The target was an Asp23/Gls24 family envelope stress response protein from Bacillota.

Target sequence: MGVHFENEFGKIEITNDCIATIIGLSCMESYGVVGMASKSVADGIVTLLGRENLQKGIKVLAENDVVNVDIHIIVEYGTRIPVIAENIKERVSYAIEKYTGLKPGIINIFVDGIRL

Starting minibinder: SLFEMIFKNKKYGIASQEFELSKDGKKLKIIQKLIKDGKPIVIAELEYDKDTGDIKYKANPKFKKLVKLVQSYFSDLIKFFIEKLLK

Folding the sequences together gives this model.
């Protein structure tokens, strides 16, 4: 289930998967980001996710109209990770507000891997 | 189906919008449904081909106003997916 808000036309609910896809696409635009990542609980293996699975690297935790998110990425070798993270936070905050109308909350960035 | 959105409206009830990405990543299909008595009824389908710019559109005339309402509300998101999700 997702998060909802109201306007003159009624209530709109957006699924967590849709929110996660919007976020993943925004992350893919950021310099130094190779892609979204999924880390196996069982063996810790990190997988680079394809476009059809971006949402698997993103955990959406929404309360009321605020969207908190955990974002898992793989970055390019030799990039400045704190700069990448700040850029992602700005892009994701903008995308959440523009495309869903929800309020961006806490955005946590996890660098699961580095591609050499 | 890649993902979906649910739109609840006082006048029309519950509608959904599903997004499907083609295997080659070049076409975005958008399927709009009305949820009536727990059963989905397809009220519109739109398919955009990024390479050709072709739009294939089919809508049930009975639900034309509802289709237009859902599309107008999500127009920015649809443009975003066309620009960023395809290819």
């Amino acid at each position: 289930m997702g998060v909802h808000f109201e306007n003159e036309f009624g209530k709109i609910e957006i699924t967590n998967d849709c929110i996660a896809t919007i976020i993943g696409l925004s992350c893919m635009e950021s310099y130094g980001v190779v892609g979204m990542a999924s880390k196996s609980v069982a063996d810790g293996i990190v997988t680079l996710l394809g476009r059809e699975n971006l949402q698997k690297g993103i955990k959406v935790l929404a309360e009321n109209d605020v969207v908190n998110v955990d974002i898992h990425i793989i970055v390019e070798y030799g990039t400045r990770i704190p700069v990448i993270a700040e850029n992602i936070k700005e892009r994701v905050s903008y995308a959440i507000e523009k495309y869903t109308g929800l309020k961006p909350g806490i955005i946590n960035i996890f660098v699961d891997g580095i591609r050499l | 189906s890649l993902f979906e959105m649910i739109f609840k409206n006082k006048k029309y009830g519950i509608a959904s919008q599903e997004f499907e990405l083609s295997k080659d990543g070049k076409k975005l299909k958008i399927i709009q449904k009305l949820i009536k008595d727990g059963k989905p009824i397809v009220i519109a389908e739109l398919e955009y081909d990024k390479d050709t710019g072709d739009i294939k559109y089919k809508a049930n005339p009975k639900f034309k106003k509802l289709v237009k309402l859902v599309q107008s509300y999500f127009s920015d998101l649809i443009k975003f997916f066309i620009e960023k999700l395809l290819k």

All structures and binding outcomes described here were computed, not measured.

The first step was F3S+F7M, both in the binder's first strand. F3 lay across the target's helical residues D17, C18 and T21, and F7 rested on target I12. Next to the starting design, the variant was predicted to bind worse, so the start remained the running best. No reliable pose emerged, but serine probably could not cover the helix as the ring had, and F7M may have added to the cost.

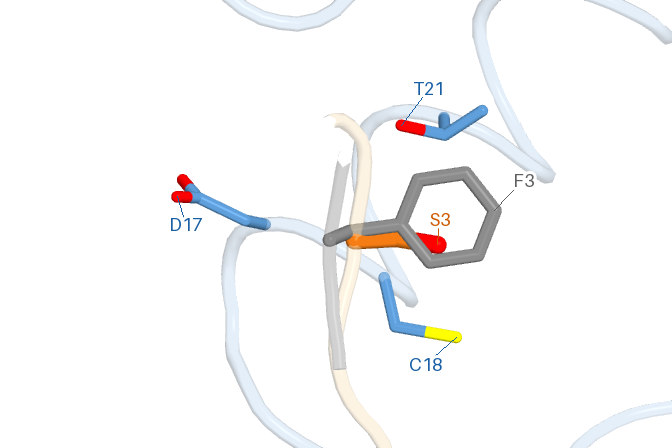
F3S near target D17, C18 and T21, with the old side chain gray, the new one orange and target residues blue. Each close-up shows one of several predicted models, with close polar atoms joined by dashes; a bond that most other predictions lack is treated as absent in the text.

Next came F7E+N9S+Y73F+F81K. In the binder's strand, F7 touched target I12 and N9 hydrogen-bonded to the backbone of target F9. In its helix, Y73 met target F5, N7 and I12, while F81 met target I22 and L25. Modelled with the target, the variant was seemingly a far weaker binder and was dropped. It could not be placed with confidence. Putting two charges against hydrophobic side chains was the likeliest problem.

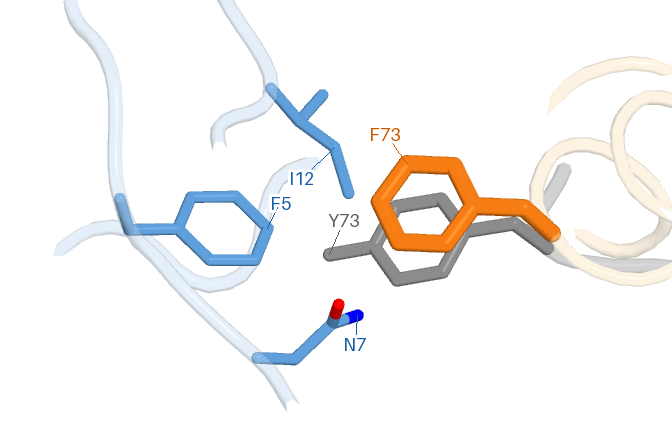
Y73F, laid onto the earlier design's pose, beside target F5, N7 and I12.

In K8E+K10L+F80V, binder K8 had paired backbones with target K11 and formed a salt bridge with E13. Binder K10 only grazed target F9 from a loop, and F80 covered target I22, L25 and Y99. Taken together, the changes appeared to disfavor predicted binding and were not kept. The geometry was uncertain, but glutamate might have repelled target E13, and valine offered much less surface than phenylalanine.

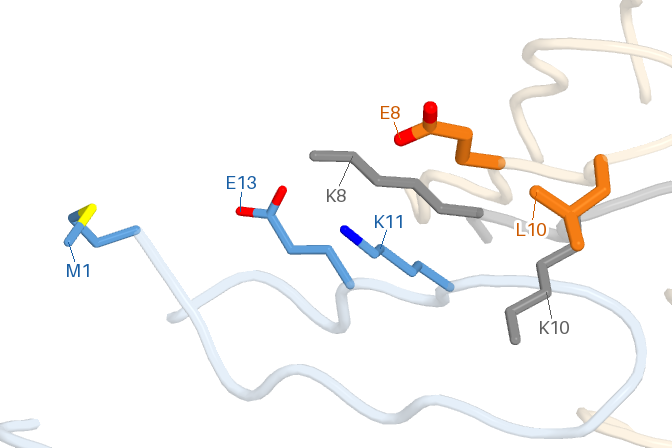
K8E and K10L with target M1, K11 and E13.

K8Y+K87A replaced the same salt-bridging lysine, along with the binder's terminal K87, which brushed target R51. The predicted result was a gain, and the variant became the running best. Y8 kept the backbone pairing, lay against target K11 and hydrogen-bonded to target E13, while A87 made no lasting contact. The salt bridge was thus dispensable. Each change also removed a positive charge near a basic target residue, so either could have helped.

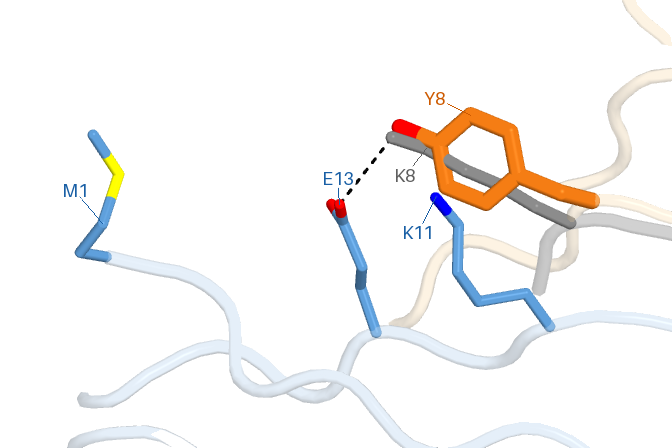
K8Y alongside target M1, K11 and E13.

On that background, M5F+L77D+L86F altered binder M5, which touched target I14, the helix residue L77, which sat against target I22 and Y99, and the loop residue L86, which skimmed target R51. The changes hurt predicted binding badly and were discarded. There was no trustworthy pose to inspect, although the cost of stripping water from an aspartate at a hydrophobic contact made L77D the chief suspect.

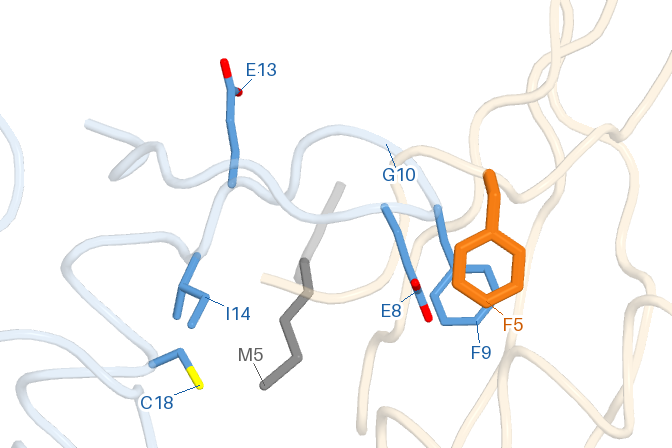
M5F, superposed on the earlier design's pose, with target residues including E13, I14 and C18.

F80Y+L85F enlarged two side chains of the binder helix, F80 on target I22, L25 and Y99, and L85 on target L25 and R51. The variant showed reduced binding in the prediction and was set aside. Yet Y80 kept its neighbors and hydrogen-bonded to the backbone of target I22, and F85 added target T21 and a backbone hydrogen bond to R51. These richer contacts did not explain the loss.

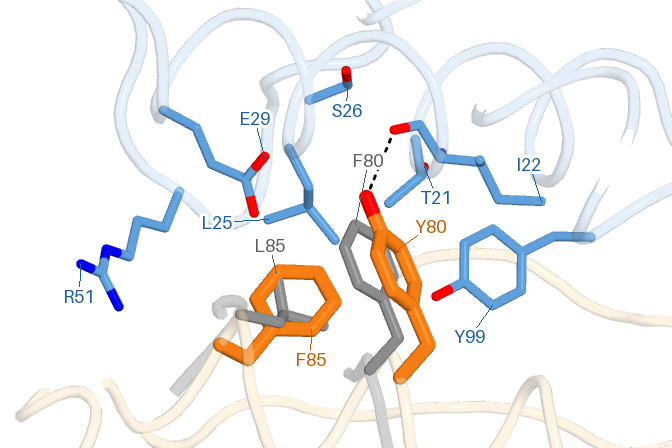
F80Y and L85F among target T21, I22, L25, R51 and Y99.

The following step was Y73W+D76G+L85M+A87Y. Binder Y73 then hydrogen-bonded to target N7 and touched F9 and I12. D76 leaned on target Y99, L85 on target L25 and R51, and A87 was free. Next to the running best, which stayed in place, the variant was predicted to bind worse. W73 reached target F5 but lost the hydrogen bond, G76 almost lost target Y99, M85 retained only target L25, and Y87 grazed target R51. Glycine may also have weakened the helix.

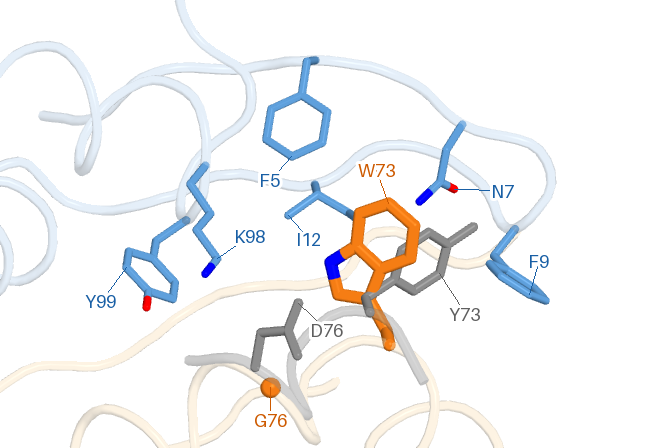
Y73W and D76G with target F5, N7, F9, I12, K98 and Y99.

Y8K+L77F restored lysine where binder Y8 engaged target K11 and E13, and put a ring where L77 met target I22 and Y99. In the modelled complex this was seemingly a weaker binder, and it was not retained. No dependable pose was found. The loss fitted a preference for tyrosine at position 8, but crowding by F77 was also plausible.

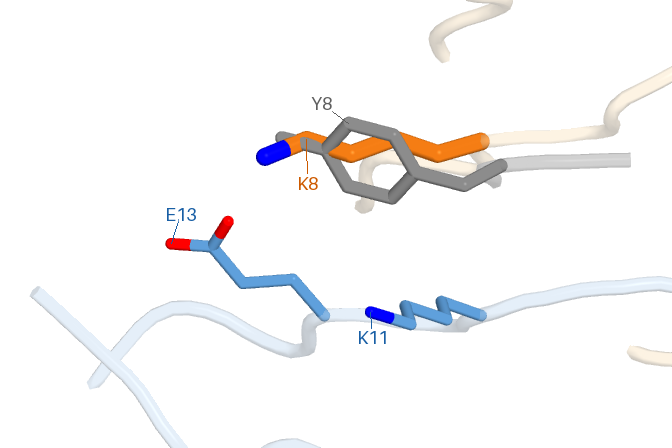
Y8K opposite target K11 and E13.

L2I+N9S+Y73L involved binder L2, which scarcely reached target E52, N9, bonded to the backbone of target F9, and Y73, engaged with target N7, F9 and I12. Together the changes appeared to favor predicted binding strongly, and all three entered the running best. I2 settled against target E52, S9 only brushed target F9 and G10, and L73 sat on target I12. Binder F7 shifted from target I12 to G10, K10 gained target F9, L21 gained target R51, and D76 left target Y99. Two hydrogen bonds had gone, so the smaller side chains perhaps allowed a better overall fit, though no single change could be credited.

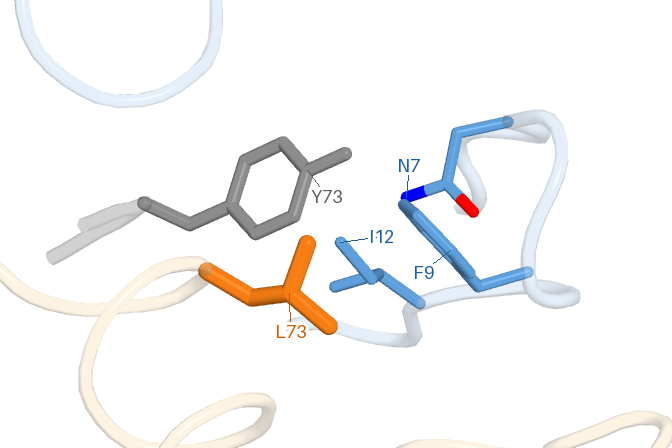
Y73L beside target N7, F9 and I12.

F3Y+F7P returned to the binder strand, where F3 covered target D17, C18 and T21 and F7 now lay on target F9 and G10. The computed result was a large loss relative to the running best, which was retained. The variant had no convincing pose. Proline lacks an amide hydrogen and restricts the backbone, so it probably distorted the strand between two residues paired with the target. The effect of the added hydroxyl could not be separated.

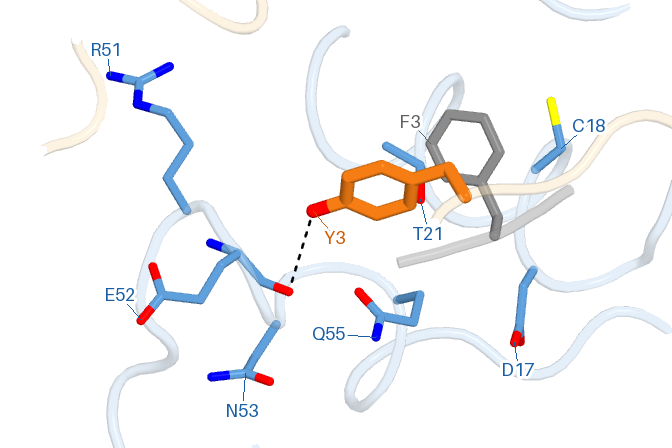
F3Y with target residues including D17, C18 and T21.

I2N+Y8Q+F81S put small or flexible polar groups at three binder sites. I2 had touched target E52, Y8 target K11 and E13, and F81 target C18, T21, I22 and L25. The changes severely hurt predicted binding and were dropped. Without a firm pose the cause remained a guess, but serine would have left bare much of the helical surface under F81.

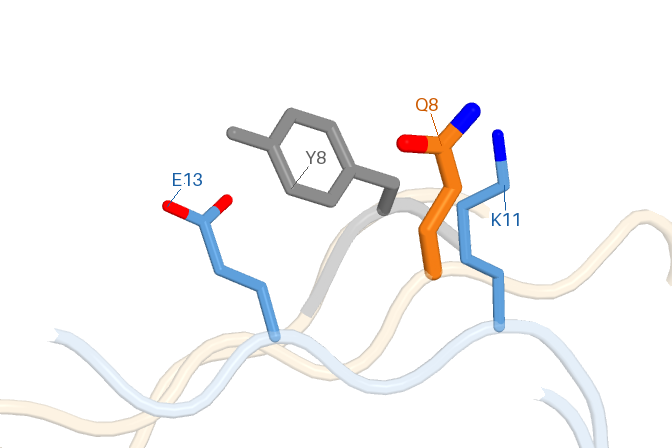
Y8Q next to target K11 and E13.

In L73Q+F80Y, the original binder residues lay on target I12 and on target I22, L25 and Y99, respectively. The variant showed reduced predicted binding and was not carried forward. Both new residues preserved that packing, with Q73 hydrogen-bonding to target N7 and Y80 to the backbone of target I22. F80Y had now featured in two losses, though never alone. Possibly the new bonds did not repay the cost of partly burying polar groups.

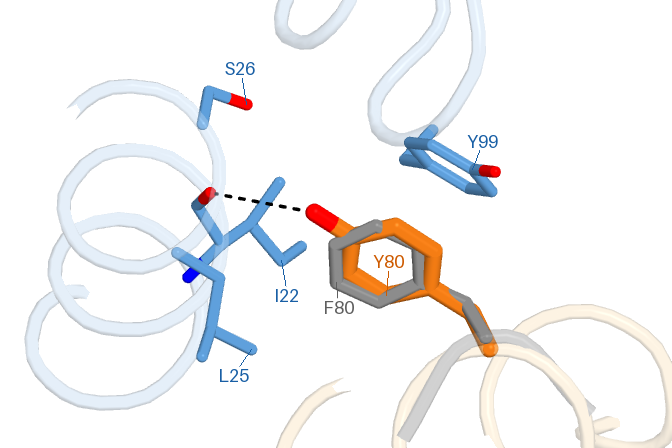
F80Y against target I22, L25, S26 and Y99.

F3M+E4F+F80M+L85E spanned both binding elements. In the strand, F3 covered target D17, C18 and T21, and E4 made a backbone hydrogen bond to target T15. In the helix, F80 met target I22, L25 and Y99, and L85 target L25 and R51. Next to the running best, the variant was predicted to bind far worse and was rejected. The strand's beginning rearranged, with F4 taking over target C18 and T21, M3 bonding through backbone to target T15, and I2 leaving target E52. M80 lost target L25, while E85 formed a salt bridge with target R51. Those new contacts probably could not replace the two original rings.

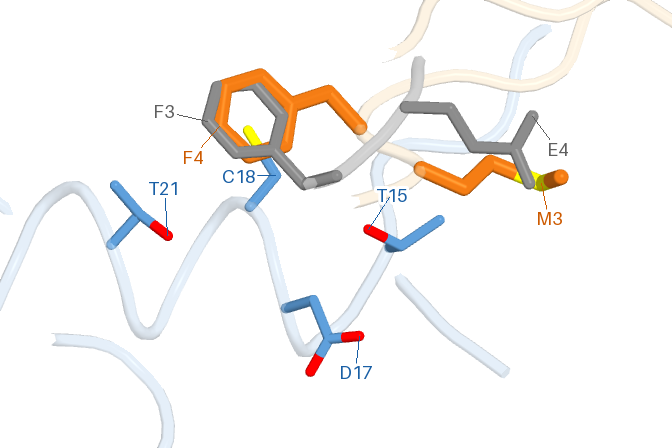
E4F and F3M near target T15, D17, C18 and T21.

Then came S9L+L73F+F74M+L77V. Binder S9 skimmed target F9 and G10, L73 and F74 shared target I12, and L77 touched target I14, I22 and Y99. As modelled, the variant was seemingly a much weaker binder, leaving the running best unchanged. L9 made little contact and F73 added target N7, but M74 hardly reached the target and V77 held only target Y99. Binder F7 also slipped back onto target I12. Thinner packing beneath the binder helix was a reasonable explanation.

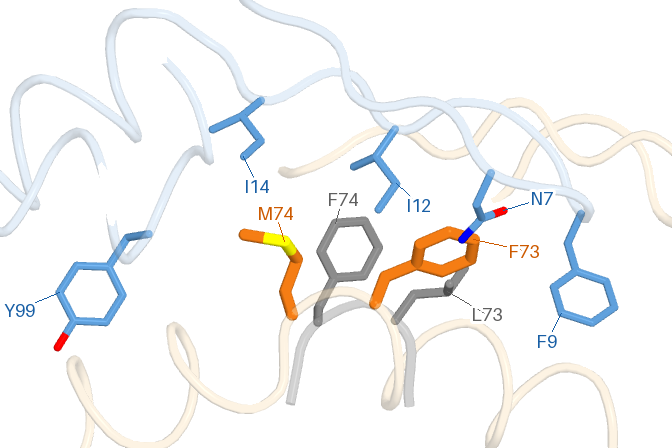
L73F and F74M with target N7, F9, I12, I14 and Y99.

I6L+Y8F+F74N+A87E changed binder I6 and Y8, whose backbones paired with target E13 and K11, as well as F74 on target I12 and A87 at the edge of target R51. As a set, they appeared to disfavor predicted binding heavily and were not kept. The pairing survived and E87 touched target R51, but L6 lost its packing against target E13, F8 could not hydrogen-bond to it, and N74 had no stable partner. Binder K10 also left target F9 and G10. Backbone pairing apparently needed side-chain support.

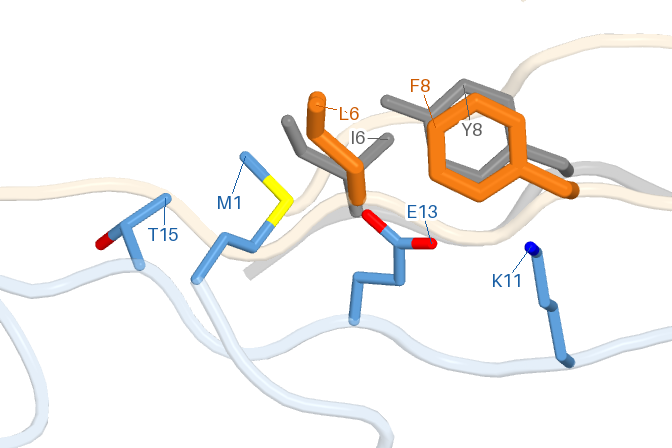
Y8F and I6L across from target M1, K11, E13 and T15.

S1M+G25K+I31V+I78N altered binder residues at the N terminus, in a loop, in the third strand and in the helix, none in steady contact with the target. The predicted result was a gain, and this became the running best. Only K25 reached the target, forming a salt bridge with its E52, while binder L85 lost target R51. The charge pair was the most visible explanation, although the other changes could have acted through the binder's fold.

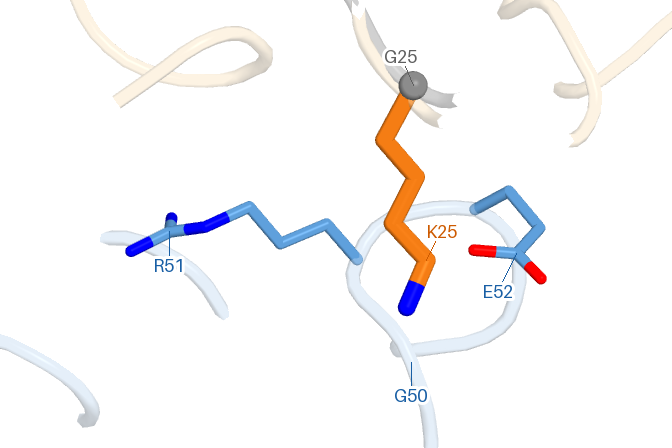
G25K near target G50, R51 and E52.

That design was the best overall, carrying S1M+L2I+K8Y+N9S+G25K+I31V+Y73L+I78N+K87A. It was predicted to bind far better than the start, with a confidently modelled interface.

Final sequence: MIFEMIFYSKKYGIASQEFELSKDKKKLKIVQKLIKDGKPIVIAELEYDKDTGDIKYKANPKFKKLVKLVQSLFSDLNKFFIEKLLA

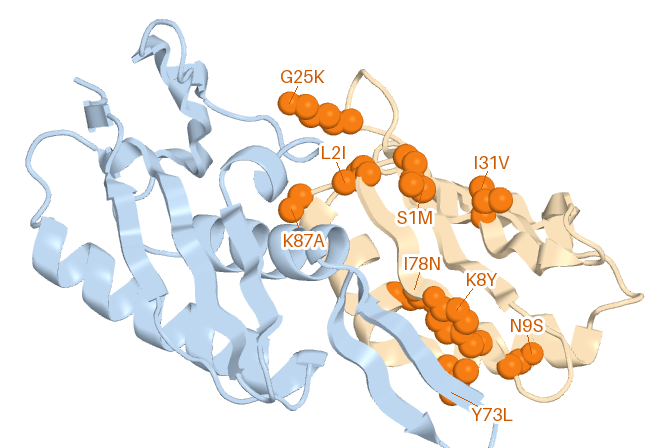
The final complex, with the target pale blue, the binder pale orange and side chains that differ from the start as orange spheres.

The predictions favored a binder that paired a strand with target K11 to T15 and laid a hydrophobic helix over target I12, I22, L25 and Y99. In that strand, the preferred arrangement had phenylalanine at 3 against the target helix, isoleucine at 6 on target E13, phenylalanine at 7 on target F9 and G10, and tyrosine at 8 bridging target K11 and E13. In the helix, it had leucines at 73 and 77 and phenylalanines at 74, 80 and 81. Charges suited the margins, with binder K84 paired to target E29 and binder K25 to target E52, which binder I2 also touched.

Because changes always came in groups, these preferences remained inferences. The predictions went against variants with proline in the strand, glycine in the helix, or smaller or polar residues at the hydrophobic anchors, and extra hydrogen bonds were no guarantee of a gain.